# Minibinder design against a Cnuibacter physcomitrellae protein

The target was the pyridoxamine 5'-phosphate oxidase N-terminal domain-containing protein from Cnuibacter physcomitrellae.

Target sequence: MRARTFEELGRERYVALTTYRRSGVAVTTPVWIVADGDDLLVVTGAQTGKAKRIRHTPRVTLRGSTVRGRVNERMDSTEGHAEIVTDEAGMAAAERAFREKYGWQFAASAVVENALVRDEAAGRILLRIRPA

Starting binder sequence: HETVAEQKRRVVEIAAERFRELLRGVPPERWLEYAREYAEGGLEPLTYYLNNVPGVPVDPDELLSLFENRLLEVIREQ

Folding the sequences together gives this model.
């Protein structure tokens, strides 16, 4: 099956985001996604493994996913390049987009995060993914 | 020392106690809907927290099932 376009991926509820260790080992996790023009946005914890991996290896791959992380193994993946976005206006706009798309589920994410993480490094970051 | 399974249960329990607190403001007929949304919304931070523990593989499907089941137990305990 052909790989989905970024536009099609932006309409998915969940996307399996694959990031890579320095060794080349792939790590795949389901993420929420929103489109922003030709790009895709992901919000994740600042100190997650995916954030660490992207800092040294910005290449990522994407597939449609269930919330449980299941993918159609016959579907081709889509390549992208991720960067960490650090500006406050960009983050605020992304949070509005995620709250609009996911509603209460996005709020619940914050409740659970706050219950688990008490470290000053616990904040969220924005990933911008551009087409390869 | 805590096993991998005990660690997953402890982390899930922390999130489940916050869910229990939230139910006090929710009509009982909506509790199942709220449990589903809370589990799905909380999956990523649970996964993040557990992935910071070296040597603990995290399967999102397994974790979501564990979390959902615990939230259903919380509902039954009310």
């Amino acid at each position: 099956m052909r790989a989905r376009t970024f536009e099609e991926l932006g309409r998915e509820r969940y996307v399996a985001l694959t990031t890579y260790r320095r060794s080349g080992v792939a790590v795949t996790t389901p993420v929420w996604i929103v489109a922003d023009g030709d790009d895709l946005l992901v919000v994740t914890g600042a100190q997650t493994g995916k954030a660490k991996r992207i800092r040294h290896t910005p290449r990522v791959t994407l597939r449609g996913s269930t919330v449980r992380g299941r993918v159609n193994e016959r579907m081709d993946s889509t390549e992208g390049h991720a960067e960490i976005v650090t500006d406050e206006a960009g983050m605020a706009a992304a949070e509005r987009a995620f709250r609009e798309k996911y509603g209460w589920q996005f709020a619940a994410s914050a409740v659970v995060e706050n219950a688990l993480v008490r470290d000053e490094a616990a904040g969220r970051i924005l990933l911008r993914i551009r087409p390869a | 020392h805590e096993t991998v399974a005990e660690q997953k249960r402890r982390v899930v329990e922390i999130a489940a106690e916050r869910f229990r607190e939230l139910l006090r403001g929710v009509p009982p007929e909506r509790w199942l809907e709220y449990a589903r949304e809370y589990a799905e919304g909380g999956l990523e931070p649970l996964t993040y927290y557990l992935n910071n523990v070296p040597g603990v593989p995290v399967d999102p499907d397994e974790l979501l099932s564990l979390f959902e089941n615990r939230l259903l137990e919380v509902i039954r305990e009310q």

All structures and binding outcomes here were predicted by computation, and none was measured experimentally.

## E44Y

Replacing E44 with tyrosine in the binder's second helix gave a large predicted gain over the starting design. The glutamate had hydrogen-bonded to target T44 and formed a salt bridge with target K50. The tyrosine instead lay against the target's strand residues V31 and V43 and loop residue W32, hydrogen-bonding to the backbone of W32 and V43. A ring that covers nonpolar surface and ends in a hydroxyl probably suited this site. This candidate became the reference, the design on which further replacements were made.

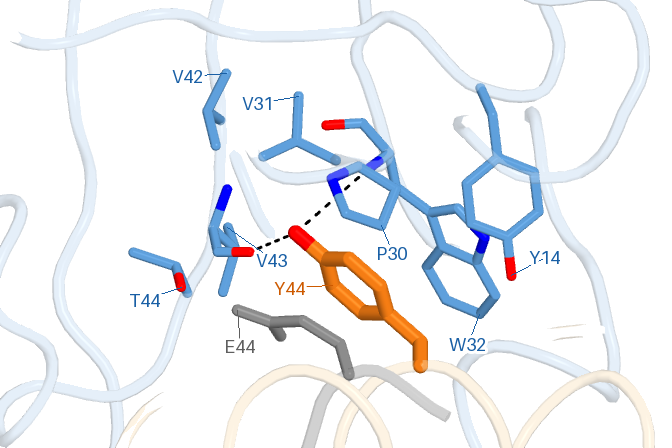
E44Y near target V31, W32, V43 and T44, with the old side chain gray, the new one orange and target residues blue. These views use one predicted model apiece and draw its polar contacts as dashes; only those that persist from model to model count as bonds in the text.

## L46E

Predicted binding was far weaker with L46E, in the second helix. The leucine had rested against target V112 and L116, and with glutamate the binder could not be placed reliably. Putting a charge against that hydrophobic surface was the likely cost. The reference stayed as it was.

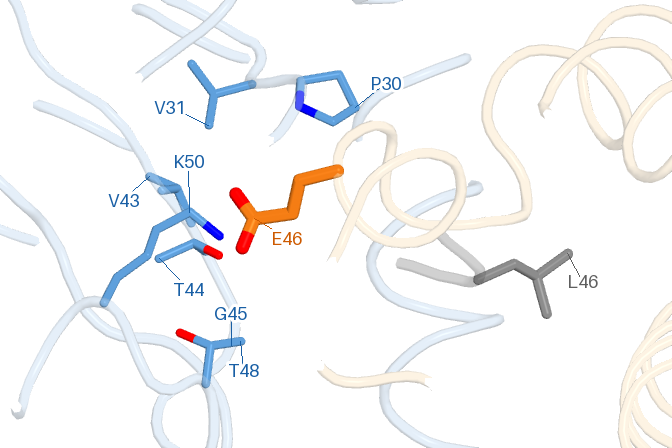
L46E laid onto the reference pose, with target V31, V43, T44 and K50.

## I14Y + Y48S + D59E

This candidate ranked far worse and was dropped. In the first helix, Y14 kept the isoleucine's contact with target A115 and added target V111. Binder Y48 had covered target T44, G45, T48 and E113, also hydrogen-bonding to E113, whereas serine offered only a hydrogen bond to target K50. In a binder loop, E59 lost the aspartate's salt bridge to target R70. The reduced coverage and lost charge pair were both plausible causes, but were not tested separately.

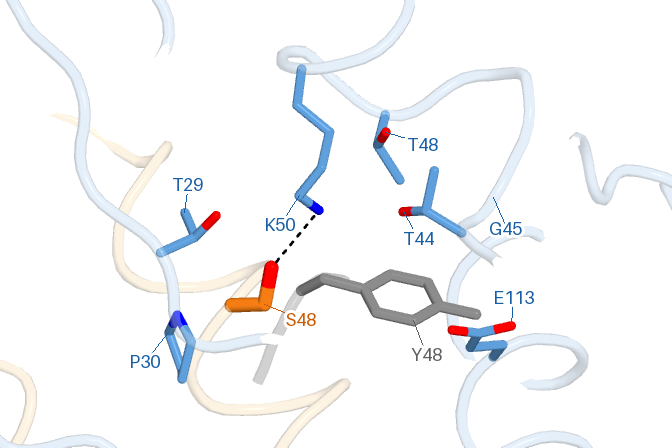
Y48S with target T44, G45, T48, K50 and E113.

## Y34M + L43Y + Y44N

These second-helix replacements brought a large predicted loss and were not kept. In the reference, binder Y34 touched target W104, L43 touched target R68, and Y44 sat against target V31, W32 and V43. The candidate had no dependable binding pose. Losing the ring at 44 was a reasonable suspect, although the other replacements could have contributed.

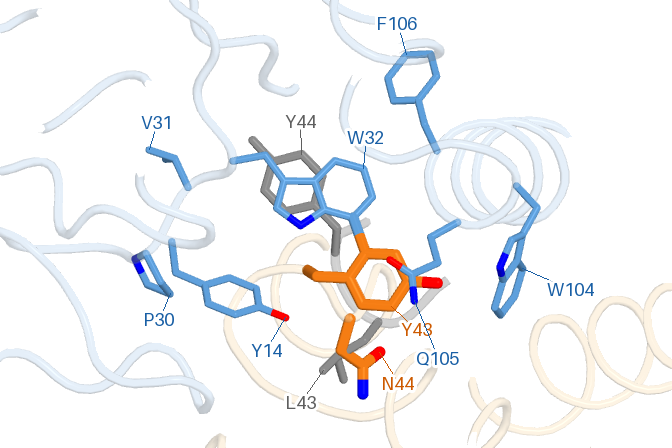
Y44N and L43Y with target Y14, V31, W32, W104 and Q105.

## P45A

P45A ranked worse, leaving the reference unchanged. The second-helix proline had fitted against S109, V112 and E113 on a target helix, and alanine reached only S109 and V112. The binder shifted: its R10 found the backbone of target A115, while its A15 left target V112 and its Y38 left both V111 and V112. In this background, the smaller side chain seemed to seat the helices less well.

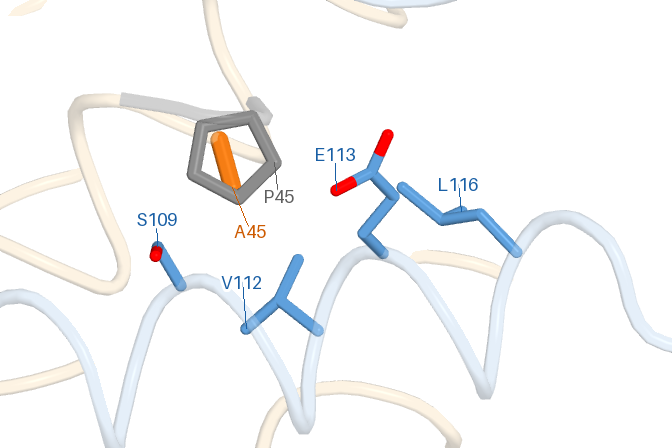
P45A beside target S109, V112, E113 and L116.

## T47R + Y48E + N52E

Predicted binding was stronger with this second-helix combination, which became the reference. Binder T47 had made no consistent contact, but arginine reached target P30 and hydrogen-bonded to the backbone of target R68. E48 gave up the tyrosine's contacts with target T48 and E113, but hydrogen-bonded to target T44 and the G45 backbone and formed a salt bridge with target K50. E52 stayed against target T48, its hydrogen bond moving from the backbone of target Q47 to that of G49.

Acidic side chains plausibly suited this patch of backbone groups, hydroxyls and lysine, though the gain belonged to the set as a whole.

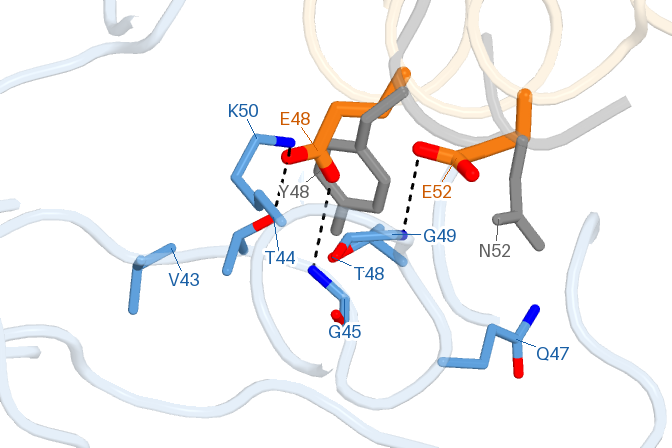
Y48E and N52E with target T44, G45, Q47, T48, G49 and K50.

## L43M

A large predicted loss followed L43M, and it was discarded. The second-helix leucine had only grazed target R68, and methionine only grazed target V67. Elsewhere, binder E40 lost its salt bridge to target R68 and binder I14 left target L116. The faint contacts at 43 did not explain so large an effect.

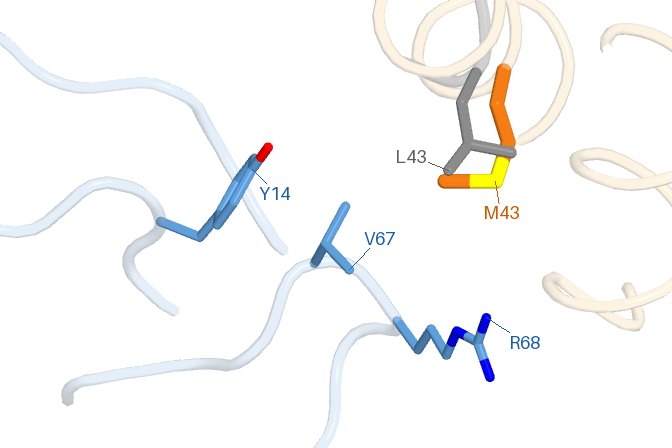
L43M near target Y14, V67 and R68.

## L43K

L43K ranked far worse, so leucine stayed. Lysine made no lasting target contact in place of the leucine's light touch on target R68, and binder D59 and P60 lost their contacts with target R70. Charge repulsion was possible, but would not account for the loss with neutral methionine. Leucine's shape may have helped hold the binder's own helices in position.

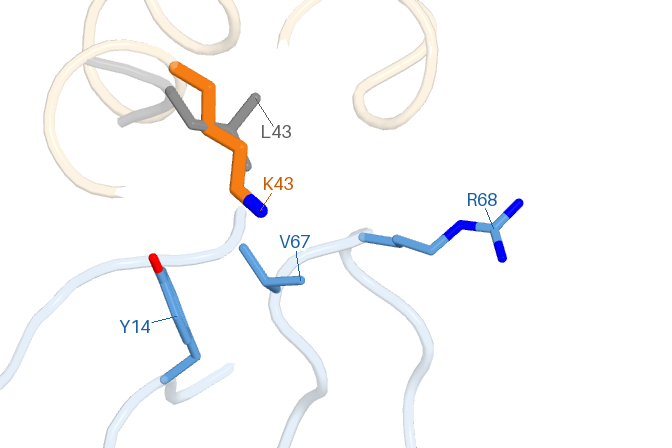
L43K near target Y14, V67 and R68.

## E48P

Predicted binding was much weaker with E48P, which was set aside. The glutamate had engaged target T44, G45 and K50, and the proline candidate yielded no trustworthy pose. Proline could not supply those polar interactions, and it may also have distorted the second helix at this point.

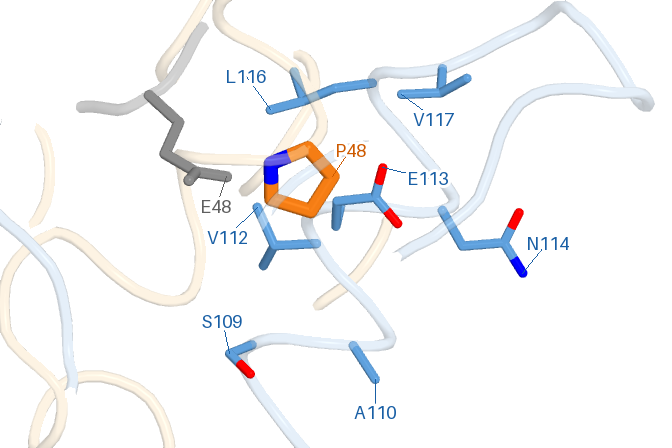
E48P laid onto the reference pose, with target S109, V112, E113 and L116.

## Y49T

Y49T produced a large predicted loss and was not carried forward. Both side chains touched target L116 from the second helix, but with threonine, binder I14 lost L116 and binder A15 lost target V112. New contacts from binder E2, Q7 and R10 did not compensate. The short, branched threonine probably covered the target leucine less fully than the ring had.

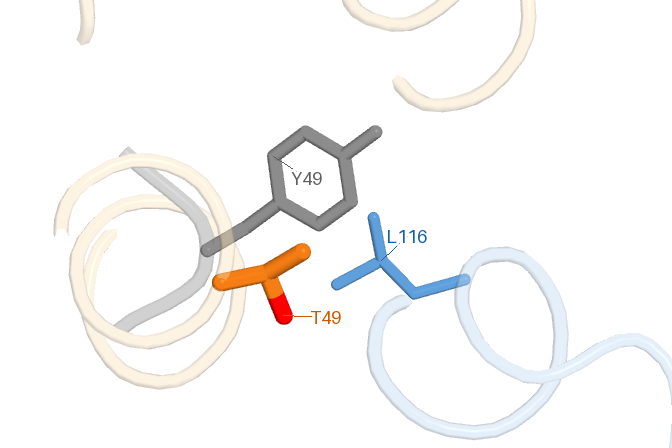
Y49T beside target L116.

## R18A

R18A left predicted binding about the same, and the reference kept its arginine. This first-helix side chain had lain along target V111 and A115, which alanine merely brushed, while binder L22 picked up target W104. The arginine's packing therefore appeared dispensable.

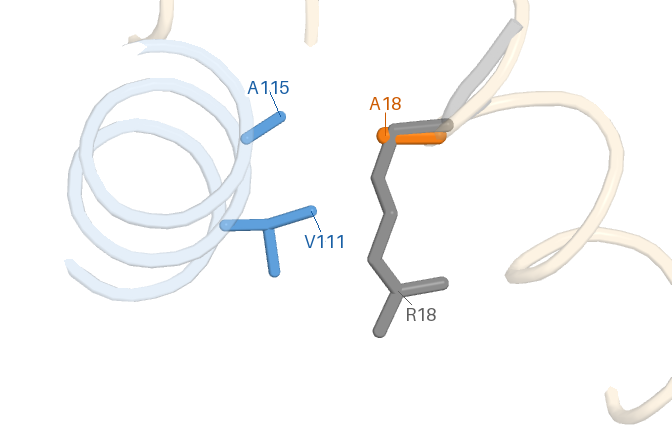
R18A beside target V111 and A115.

## E40L + R47E + D61S

Together these replacements ranked worse and were dropped. In the second helix, L40 still touched target Q105 but lost the glutamate's salt bridge to target R68, and E47 lost the arginine's hold on target P30 and the R68 backbone. In the third helix, S61 gave up the aspartate's salt bridges to target R68 and R70. The binder also shifted. Each replacement removed a link to the same arginine-bearing loop, which probably explained the combined loss.

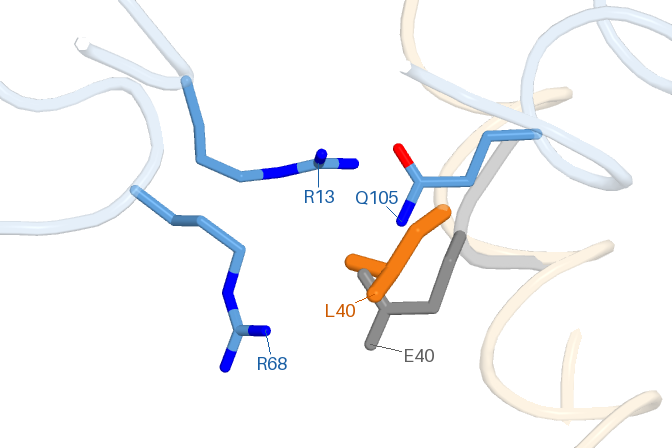
E40L with target R13, R68 and Q105.

## Y44W + P60Y

The pair gave far weaker predicted binding, and the reference stood. Tryptophan at 44 kept target Y14 and W32 and reached target P30 and V67, but lost target V31 and the hydrogen bond to the V43 backbone. In the third helix, Y60 touched target V67 and R68, where proline had touched R68 and R70. The pose moved, perhaps to accommodate the added bulk, but neither replacement could be blamed individually.

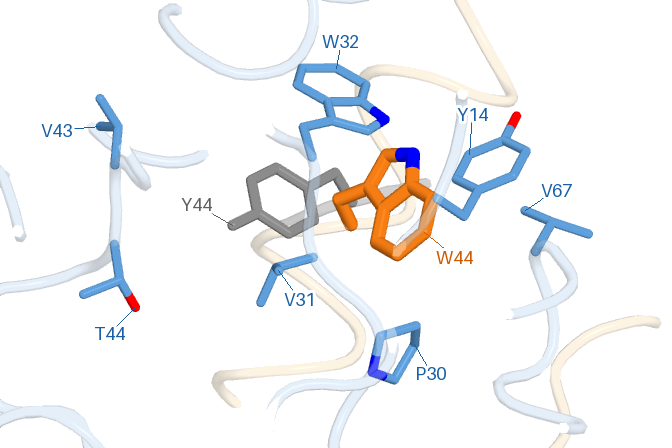
Y44W among target Y14, P30, V31, W32, V43 and V67.

## V11T + L43K

This combination ranked far worse and was not adopted. Binder V11, in the first helix, had contacted target L116, and binder L43 had skimmed target R68. No credible pose emerged for the candidate. Because L43K had already caused a large predicted loss alone, the effect of a polar threonine at 11 remained unclear.

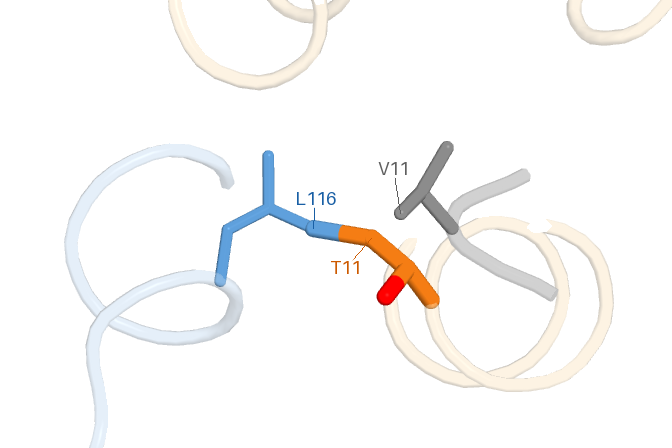
V11T beside target L116.

## P45F

P45F led to a large predicted loss, so it was discarded. Phenylalanine kept the proline's contacts with target V112 and E113 but lost S109. Nearby, binder L46 came away from target L116 and binder Y44 from target Y14. The ring was probably too large for this close approach between helices.

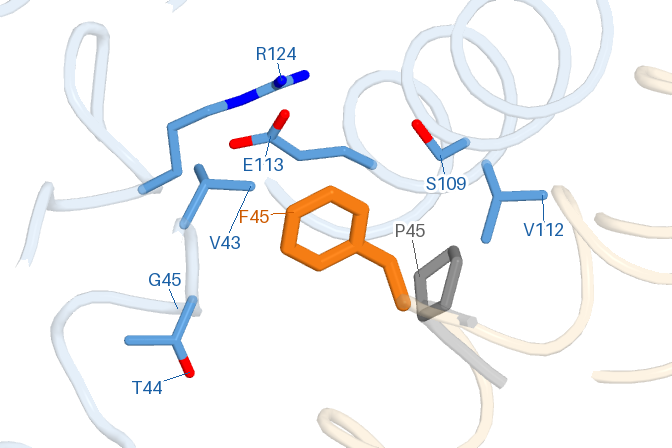
P45F with target V43, T44, S109, V112 and E113.

## Y34M + P45A

This pair ranked better and became the reference. Binder Y34 had by now no stable target contact, whereas methionine packed against target W104, as did binder loop residue V26. A45 again touched target S109 and V112 without reaching E113. Binder V11 gained target V112 and R10 hydrogen-bonded to the target A115 backbone, while binder I14 lost target L116 and A15 lost V112.

Flexible methionine may have fitted the tryptophan better. However, P45A alone had ranked worse before positions 47, 48 and 52 changed, and Y34M was never tried alone, so the source of the gain was unresolved.

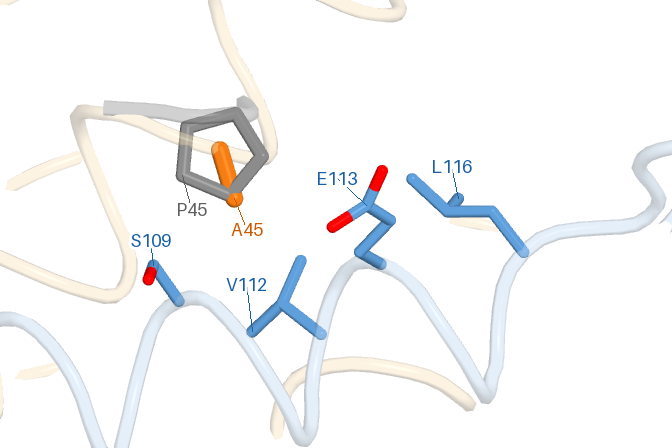
P45A beside target S109, V112, E113 and L116.

## V11F + E52F + F67Y

Predicted binding fell sharply with these replacements, and none was kept. Binder V11 had touched target V112 and L116, E52 had engaged target T48 and the G49 backbone, and third-helix F67 had touched target V112. The candidate's placement was too uncertain to read new contacts. Crowding at 11, a lost hydrogen bond at 52 and a hydroxyl near nonpolar surface at 67 were all possible causes.

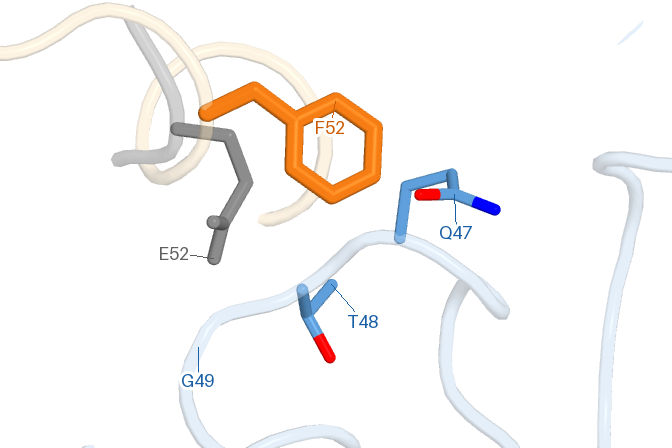
E52F with target Q47, T48 and G49.

## L22W

L22W ranked far worse, and the reference was retained. This first-helix leucine had no persistent target contact, yet tryptophan left the binder without a convincing pose. The contacts gave no explanation, though the large ring may have disturbed the binder's own packing.

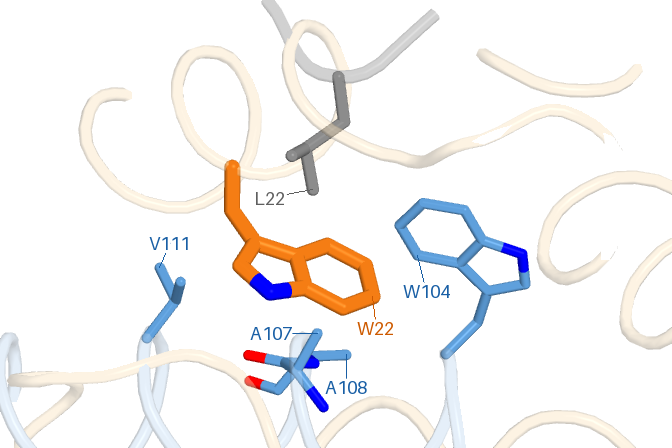
L22W laid onto the reference pose, with target W104, A107, A108 and V111.

## Final design and what the target favored

The best design carried Y34M + E44Y + P45A + T47R + Y48E + N52E. It ranked far better than the start, and its interface was predicted with confidence.

Final binder sequence: HETVAEQKRRVVEIAAERFRELLRGVPPERWLEMAREYAEGGLYALREYLNEVPGVPVDPDELLSLFENRLLEVIREQ

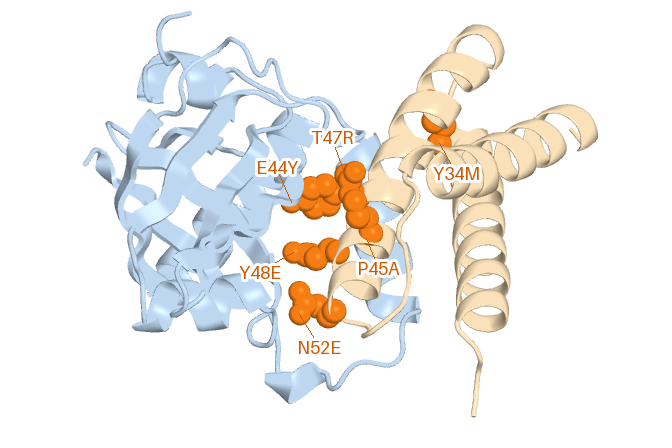
The whole final complex, with the target pale blue, the binder pale orange and side chains that differ from the start as orange spheres.

The predictions favored an interface centered on the binder's second helix. The clearest preference was tyrosine at 44, packed against target V31 and W32 and hydrogen-bonded to backbone. The target's helical face and the adjoining L116 favored hydrophobic partners: binder L46 and Y49 had the strongest support, with V11 and F67 also covering target V112 and M34 covering target W104. Position 45 suited a compact residue, proline or alanine depending on the background.

Around this center, the predictions favored polar partners, although these were tested mostly in groups. Binder E48 and E52 met the target's T44 to K50 stretch, R47 reached target P30 and nearby loop backbone, E40 hydrogen-bonded to target Y14 and Q105, and D61 paired with target R68.

The predictions disfavored glutamate at 46, proline at 48, threonine at 49, large rings at 22 and 45, and combined removal of the links to the target's R68 loop. Contact alone was an unreliable guide: binder R18 touched the target but tolerated alanine, whereas L43 scarcely touched it and was favored over both methionine and lysine.